The target was a CdiI immunity protein domain-containing protein from Paraburkholderia: MKMKESSVSVTSDSGHSQTLRLSGLLSEWLFATGFWSEVNATCGTMFDQYEEDLADTEVLIVIAQKIDQKIQGLRDVTTPTVEFVHGWAVDWTPLKATAKTEAFLGELMTLRNFLQEAVLKQASADLSL

The starting design was a 63-residue minibinder: QLSAEPSDEEVEEIYRFFHRKDKGKPEERIIRIIRRFLAHQGVREEDREEYIRRYLELRAARQ

Modelled complex:
């Protein structure tokens, strides 16, 4: 199955829209590790894969905080690659993926900075997960 | 890698992926989600409804 790239879109006061796309690997990894489930539990939201939802500023603050936790977790492990299961085939064989740790760290830091800027502007963001 | 006509294997994979996401959602919401998934997998618009029908059949059969 082809991995979907999640995206986060913010429209500024001037009417310009900015969109950050996450790689398919990072997008699947966030679902596989329960990231969005934790956001939902904290915020009372129902974010899920293949849905489009709005996150207000207060929710973006929580998302950015939990992205910081993911960044710290990857730094603490120090392995050069991340392996994870993102699904199972009909015979229950795990569908595995591998990503470079440094690539995930770079994407996560870019995402965190994007969210922090939106929070400073008291913006909301459209999440396409 | 999804074909134009759904195989039993493909429908089973779709069922496994979506049945847990289905919990607590209105039917129209899970249908919308599956349709978006099928579009992303490259299934032609005209072929998506059969996948959705087969998913709902399995859901009803497995309650």
């Amino acid at each position: 199955m082809k991995m979907k790239e999640s995206s986060v879109s913010v429209t500024s006061d001037s009417g310009h829209s900015q969109t950050l796309r996450l790689s398919g690997l990072l997008s699947e990894w966030l679902f596989a590790t329960g990231f969005w489930s934790e956001v939902n539990a904290t915020c009372g939201t129902m974010f899920d894969q293949y849905e489009e939802d709005l996150a207000d500023t207060e929710v973006l603050i929580v998302i950015a905080q939990k992205i910081d936790q993911k960044i710290q977790g990857l730094r603490d492990v120090t392995t050069p690659t991340v392996e994870f299961v993102h699904g199972w085939a009909v015979d229950w064989t795990p569908l595995k993926a591998t990503a470079k740790t440094e690539a995930f760290l770079g994407e996560l830091m870019t995402l965190r900075n994007f969210l922090q800027e939106a929070v400073l502007k008291q913006a909301s963001a459209d999440l396409s997960l | 890698q999804l074909s134009a006509e759904p195989s039993d294997e493909e429908v089973e994979e779709i069922y496994r992926f979506f049945h847990r996401k289905d919990k607590g959602k209105p039917e129209e919401r899970i249908i919308r989600i599956i349709r978006r998934f099928l579009a992303h997998q490259g299934v032609r618009e005209e072929d998506r409804e059969e996948y959705i029908r087969r998913y709902l059949e399995l859901r009803a059969a497995r309650q």

The site combined the target's N-terminal Met1 to Lys4, an acidic stretch around Tyr50 that included Asp48 and Glu51, and a largely nonpolar patch at Val90 and Trp92. The binder's first helix reached from Val90 to Tyr50, its loop faced the acidic residues, and its second helix ran from Glu51 to the N-terminus. All structures here were computed, so read every effect on binding as a prediction, not a measurement.

## Variant 1: E13I and H40V

The model suggested that E13I with H40V left affinity higher than in the starting design. On the first helix, Ile13 replaced a charged group with hydrocarbon against the target's Val90, plausibly a better match. On the second, Val40 still touched the target's Lys2 and Lys4 but gave up histidine's backbone hydrogen bonds. Neither mutation could be credited alone. Both were kept, and this variant became the reference, the best design so far.

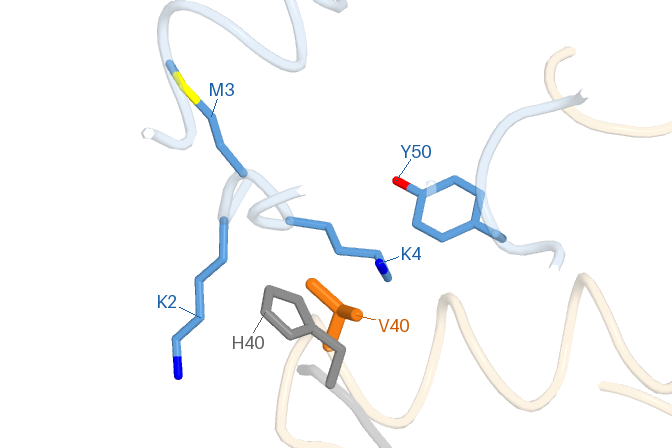
H40V beside target Lys2, Met3, Lys4 and Tyr50, with the old side chain gray, the new one orange and target residues blue. These views use one predicted model apiece and draw its polar contacts as dashes; the text follows the consensus of the predictions, so the two can differ.

## Variant 2: R36T

R36T left predicted binding about unchanged. On the second helix, Arg36 had formed a salt bridge to the target's Glu52 and hydrogen bonds to Ser128 and the Tyr50 backbone, but lay near the like-charged Lys4. Thr36 touched only Tyr50. Lost bonds and relieved repulsion may have canceled, and the reference stood.

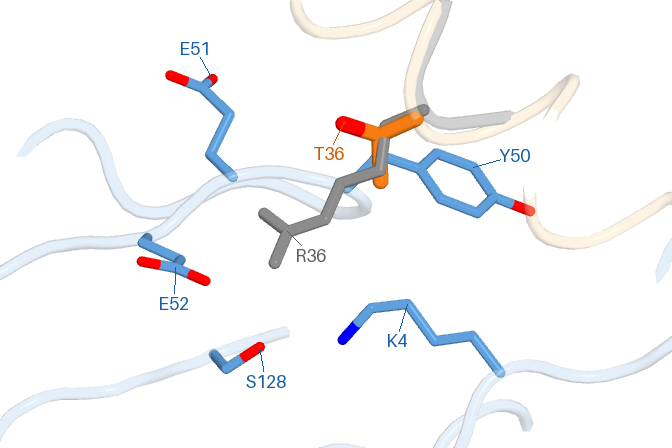
R36T with target Lys4, Tyr50, Glu52 and Ser128.

## Variant 3: I33W and Q41L

Consider I33W with Q41L, which made predicted binding far worse. Ile33 had rested against the target's Tyr50 and Glu51, while Gln41 had hydrogen-bonded to the Lys2 backbone. Tryptophan is much bulkier, and a leucine side chain cannot make that bond. The variant could not be placed reliably on the target, so the cause stayed uncertain.

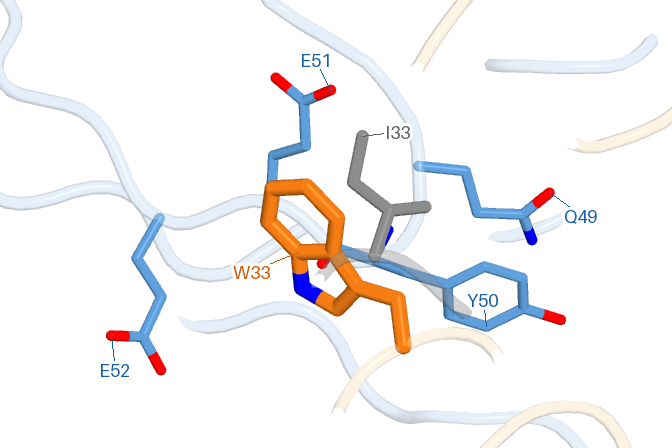
I33W near target Gln49, Tyr50, Glu51 and Glu52.

## Variant 4: R16K and R36Y

I'd call R16K with R36Y a predicted loser for binding. Lys16 retained arginine's contact with the target's Trp92. Tyr36 still reached the target's Lys4, Tyr50 and Ser128 but lost the Glu52 salt bridge. Because R36T had shed that bridge harmlessly, its loss seemed an insufficient explanation. The ring may have disturbed its neighbors, since the binder's Ile33 and Val40 also lost contacts.

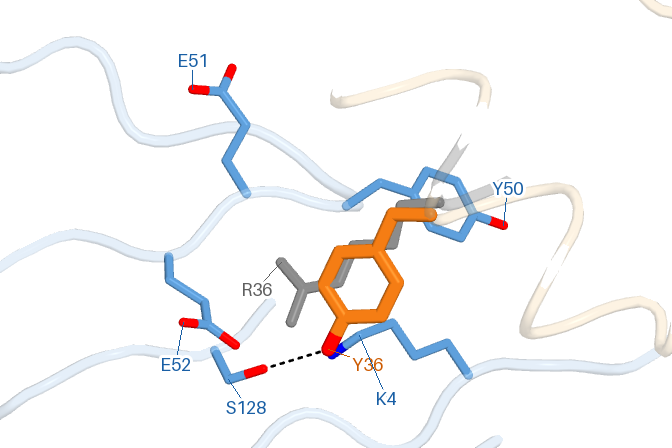
R36Y with target Lys4, Tyr50, Glu52 and Ser128.

## Variant 5: E10N and R29L

The model suggested that E10N with R29L left affinity far lower than before. Position 10 had no lasting contact with the target in either form. On the second helix, Arg29 had formed a salt bridge with the target's Glu51, which Leu29 only grazed. That lost charge pair was the likelier cause, although the mutations came together.

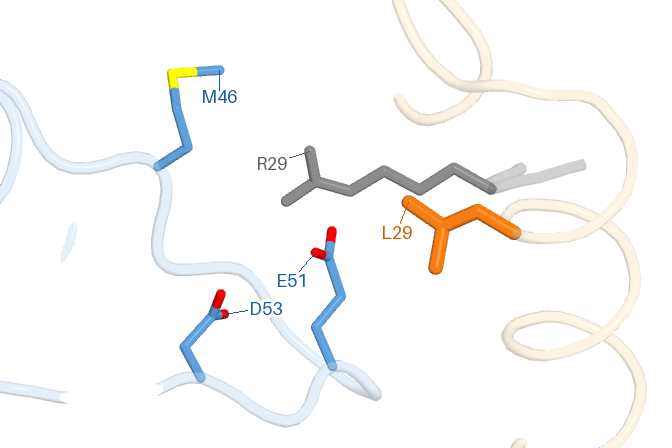
R29L near target Met46, Glu51 and Asp53.

## Variant 6: R29F

R29F weakened predicted binding. Phe29 lay against the target's Glu51 but could not replace the salt bridge. This single mutation supported the inference that the carboxylate needed a positive partner, for which nonpolar contact was a poor substitute.

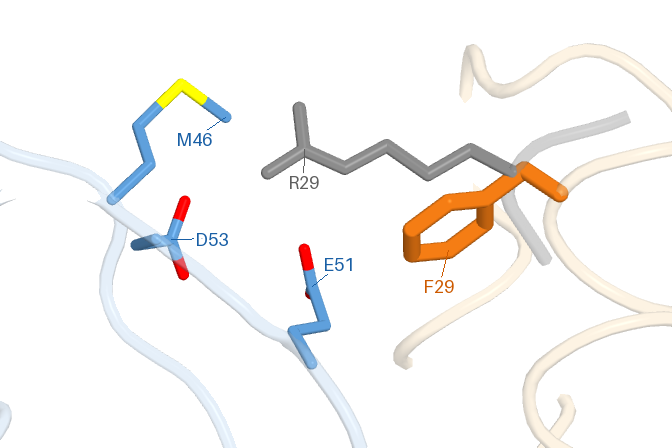
R29F near target Met46, Glu51 and Asp53.

## Variant 7: F37W and V40Y

Consider F37W with V40Y, which tended to worsen modeled binding. Trp37 touched the target's Met1 and Tyr50, as phenylalanine had. Tyr40 added contact with the target's Met3, including a backbone hydrogen bond, while the binder's Gln41 stopped packing against Lys2. Enlarging both residues may have crowded this end of the helix.

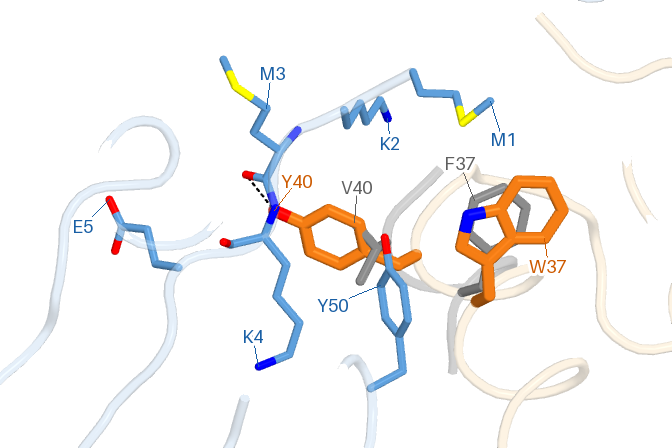
V40Y and F37W beside target Met1 to Glu5 and Tyr50.

## Variant 8: E10D and I33R

I'd call E10D with I33R neutral for predicted binding. Position 10 stayed clear of the target. Arg33 preserved isoleucine's contacts with the target's Tyr50 and Glu51 and added salt bridges to Asp48 and Glu51. These brought no evident gain, perhaps because the binder's Lys25 and Arg29 already served those acids. The reference stayed.

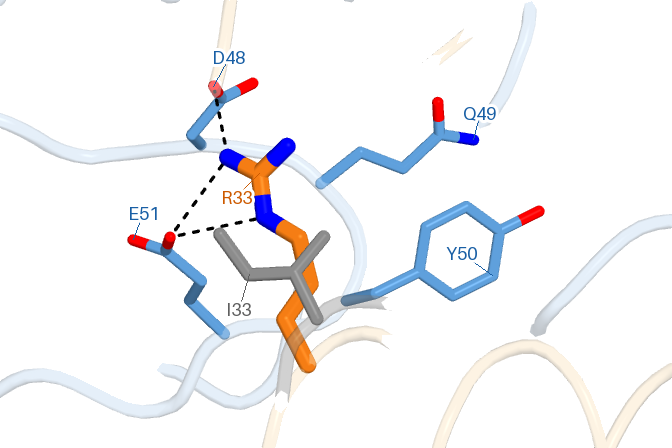
I33R with target Asp48, Gln49, Tyr50 and Glu51.

## Variant 9: K25M and V40D

The model suggested that K25M with V40D left affinity far lower, and it gave no dependable bound arrangement. Met25, in the loop, lacked the charge that had paired lysine with the target's Asp48. Asp40 put a carboxylate where valine had nestled against the target's Lys2 and Lys4. Lysines might seem to welcome an acid, but shielding one from water is costly. Either mutation could have been responsible.

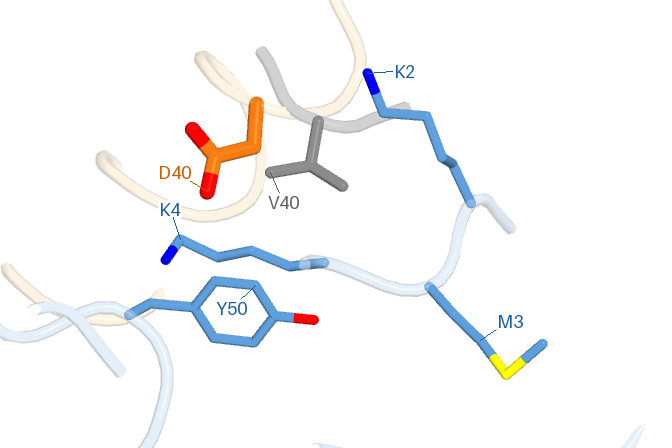
V40D near target Lys2, Met3, Lys4 and Tyr50.

## Variant 10: F18L

F18L strengthened predicted binding. Leu18, on the first helix, touched the target's Tyr50 as phenylalanine had. The visible gain was nearby, where the binder's Lys21 now met Tyr50 and hydrogen-bonded to the target's Gln49. The smaller side chain may have made room for this closer approach. This variant became the reference.

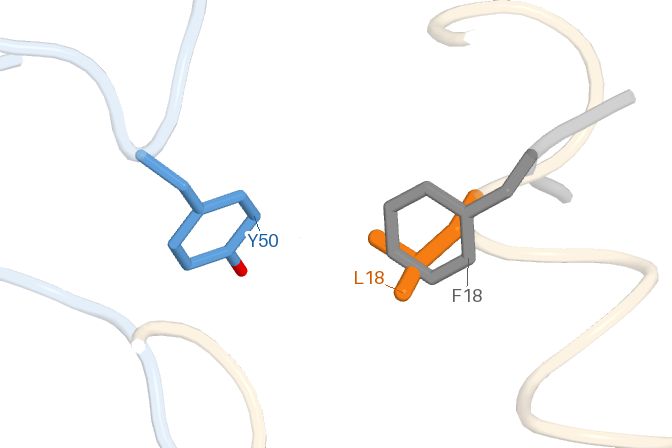
F18L beside target Tyr50.

## Variant 11: I13L and L18P

Consider I13L with L18P, which worsened modeled binding. Leu13 kept the target's Val90 but lost Met1, which isoleucine had also reached in this reference. Pro18 no longer held the target's Tyr50, and the binder's Lys21 and Lys25 lost contacts with Tyr50 and Glu51, respectively. Proline interrupts a helix's backbone hydrogen bonding, so distortion was plausible, though its share of the loss was unknown.

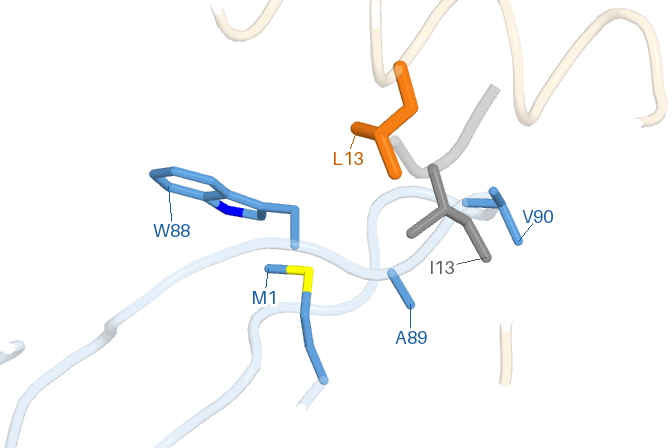
I13L near target Met1, Trp88, Ala89 and Val90.

## Variant 12: E12K and R16D

I'd call E12K with R16D a loser in predicted affinity. Glu12 had leaned on the target's Val90, whereas Lys12 only brushed Trp92. Asp16 kept Trp92 but lost arginine's contact with Val90 and the hydrogen bond to its backbone. The first helix thus had less hold on Val90, though either charge reversal might have mattered more.

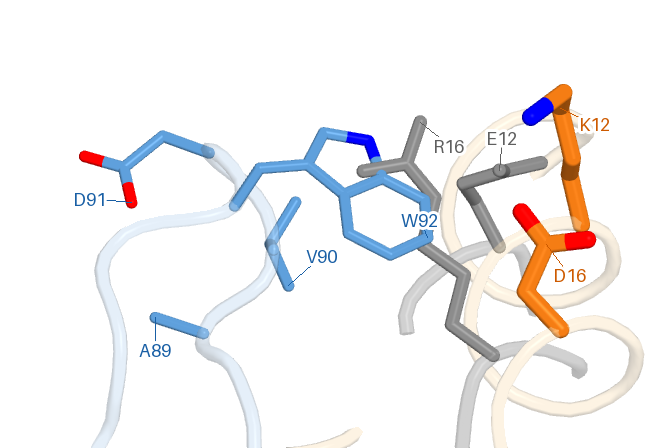
R16D and E12K with target Ala89, Val90, Asp91 and Trp92.

## Variant 13: K25N

The model suggested that K25N left affinity far lower than before. Lys25 had formed salt bridges with the target's Asp48 and Glu51, while the short, neutral Asn25 merely skimmed Met46. A new bridge from the binder's Arg32 to Glu51 did not compensate. With the mutation isolated, a long, positive side chain looked essential here.

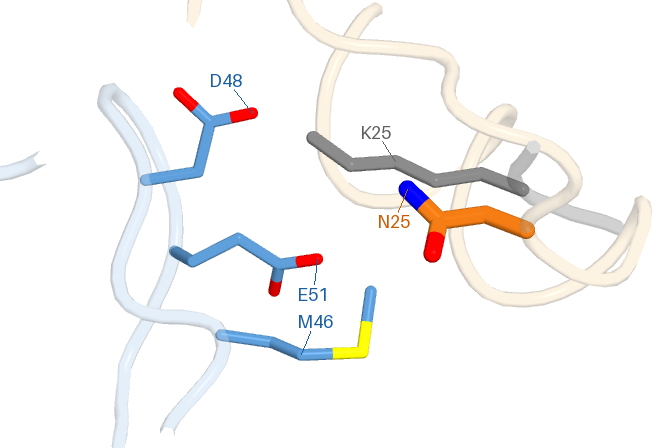
K25N near target Met46, Asp48 and Glu51.

## Variant 14: E9R and F17L

E9R with F17L left predicted binding essentially unchanged. Arg9 mostly lost glutamate's contact with the target's Val90. Phe17 had only fleeting contact with the target's Tyr50, His86 and Gly87, and Leu17 settled against Met1 instead. These first-helix changes may have been minor or offsetting, and neither was kept.

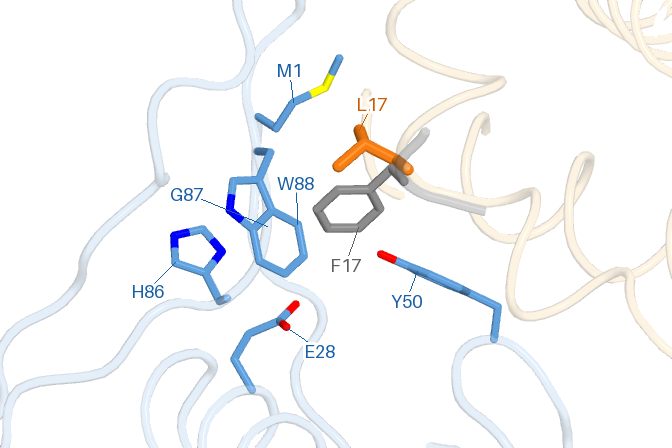
F17L near target Met1, Tyr50, His86 and Gly87.

## Variant 15: F17Q and R36T

Consider F17Q with R36T, which improved modeled binding. Gln17 made only slight contact with the target's His86 and Gly87, replacing a little-used ring with a group suited to water. Thr36 kept contact with the target's Lys4 and Tyr50, shedding both the Glu52 salt bridge and the like charge near Lys4. R36T had been neutral on an earlier reference, so the gain could have come from Gln17 or the combination. Both entered the new reference.

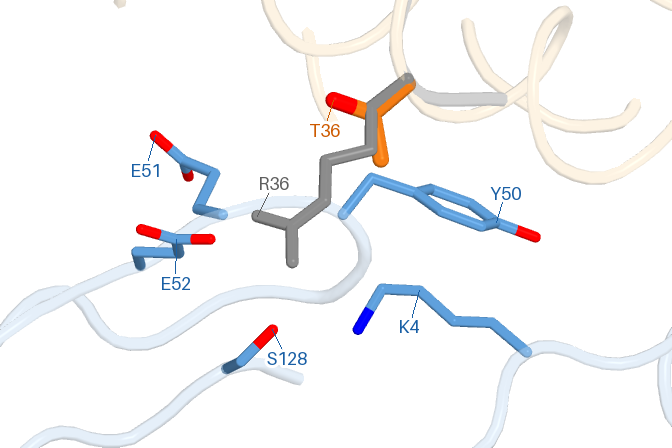
R36T with target Lys4, Tyr50, Glu52 and Ser128.

## Variant 16: V40N

I'd call V40N neutral for expected binding. Asn40 stayed against the target's Lys4 and traded valine's packing with Lys2 for a hydrogen bond to its backbone. A compact, uncharged residue apparently served here whether polar or not. Valine was retained.

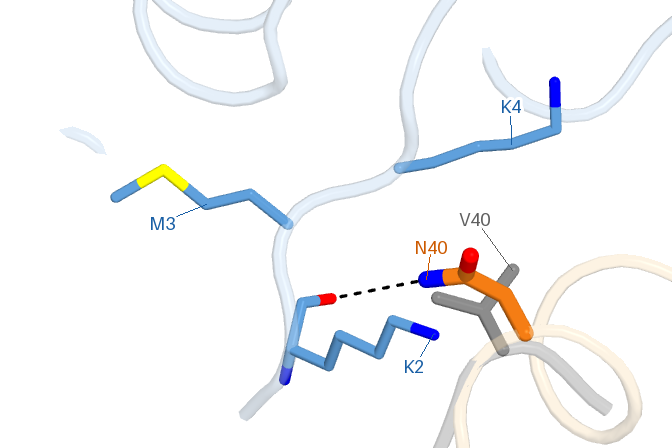
V40N beside target Lys2, Met3 and Lys4.

## Variant 17: S7T and R16V

The model suggested that S7T with R16V left affinity about where it was. Loop position 7 had no sustained target contact before or after. Val16 lost arginine's hydrogen bonds to the target's Ala89 and Val90 backbone but sat against Trp88 and Trp92. Contact with these rings may have compensated. The reference was unchanged.

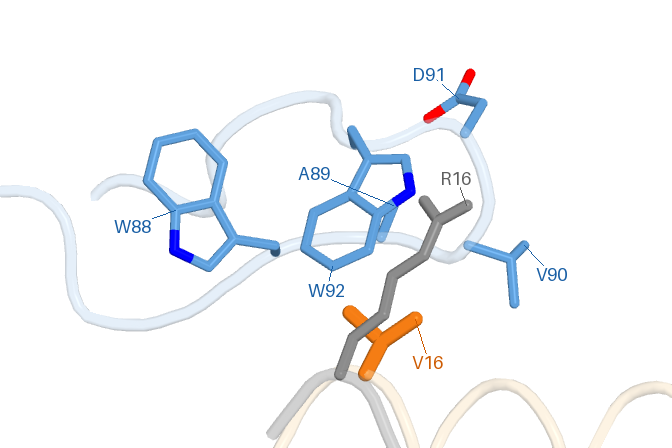
R16V with target Trp88, Ala89, Val90 and Trp92.

## Variant 18: I13L and Q41L

I13L with Q41L greatly weakened predicted binding. Leu13 again lost the target's Met1. Leu41 scarcely reached Met1 and lost glutamine's contact with Lys2, including the backbone hydrogen bond. The binder's Arg16 also lost its bond to Ala89. Both variants containing Q41L had fared very poorly, casting suspicion on it, although it was never tried alone.

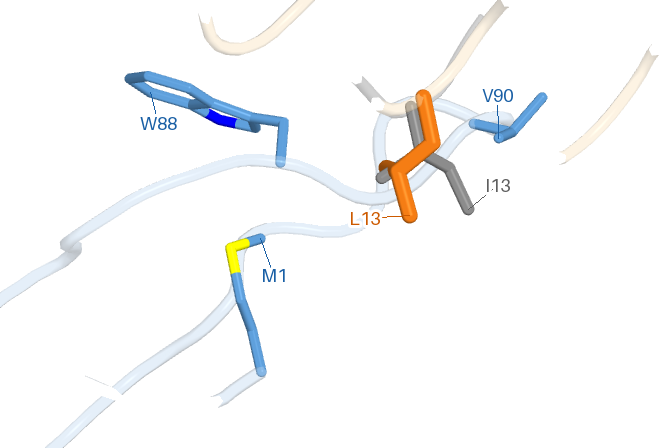
I13L near target Met1, Trp88 and Val90.

## Variant 19: R16E and T36R

Consider R16E with T36R, which tended to leave modeled binding alone. Glu16 gave up arginine's backbone hydrogen bonds and lay against the target's Trp88 and Trp92, while the binder's Ile13 gained contact with those rings and Ala89. Arg36 restored the salt bridge to the target's Glu52. Position 16 therefore seemed not to require a positive charge, and the reference stood.

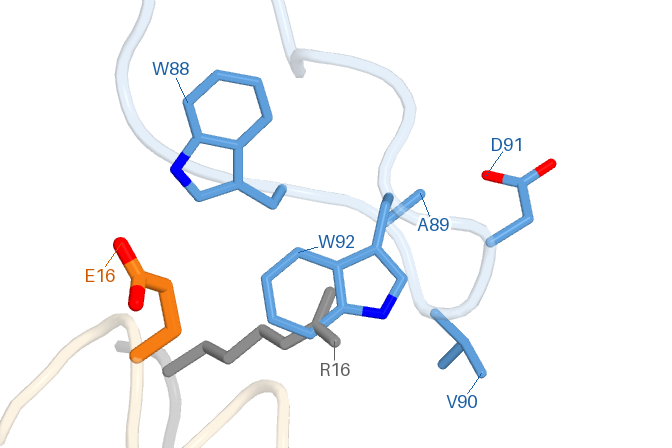
R16E with target Trp88, Ala89, Val90 and Trp92.

## The final design

The best design was variant 15, which carried E13I, F17Q, F18L, R36T and H40V: QLSAEPSDEEVEIIYRQLHRKDKGKPEERIIRIIRTFLAVQGVREEDREEYIRRYLELRAARQ

Its predicted binding was far better than that of the starting design, and its interface was modeled with confidence.

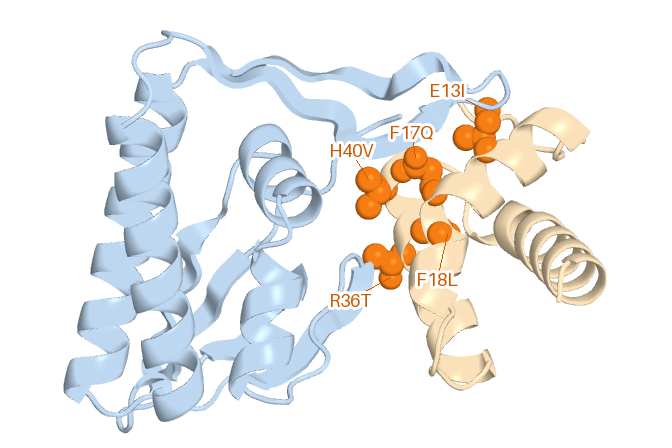
The final complex, with the target pale blue, the binder pale orange and the side chains that differ from the start as orange spheres.

## What the target wanted

The predictions most clearly favored long, positive side chains at binder positions 25 and 29, facing the target's Asp48 and Glu51. Neutral replacement of either cost predicted affinity, whereas another positive charge at 33 added nothing evident. Lys21 also engaged Asp48, but was never varied.

Around the target's Tyr50, the predictions favored moderate nonpolar bulk, with leucine preferred to phenylalanine at binder position 18, alongside Ile33 and Phe37. Binder Ile13 suited the target's Met1 and Val90. At the target's N-terminus, they favored compact, uncharged valine or asparagine at binder position 40, and keeping Gln41 with its hydrogen bond to the Lys2 backbone. Binder positions 16, 17 and 36 accepted several kinds of side chain, depending on the accompanying mutations.

Beyond preserving the charges at 25 and 29, the predictions argued for avoiding larger aromatics at 33, 36, 37 and 40, proline at 18, aspartate at 16 or 40, and leucine at 13 or 41. These warnings came from paired mutations, so each was less certain than the evidence for Lys25, Arg29 and Leu18.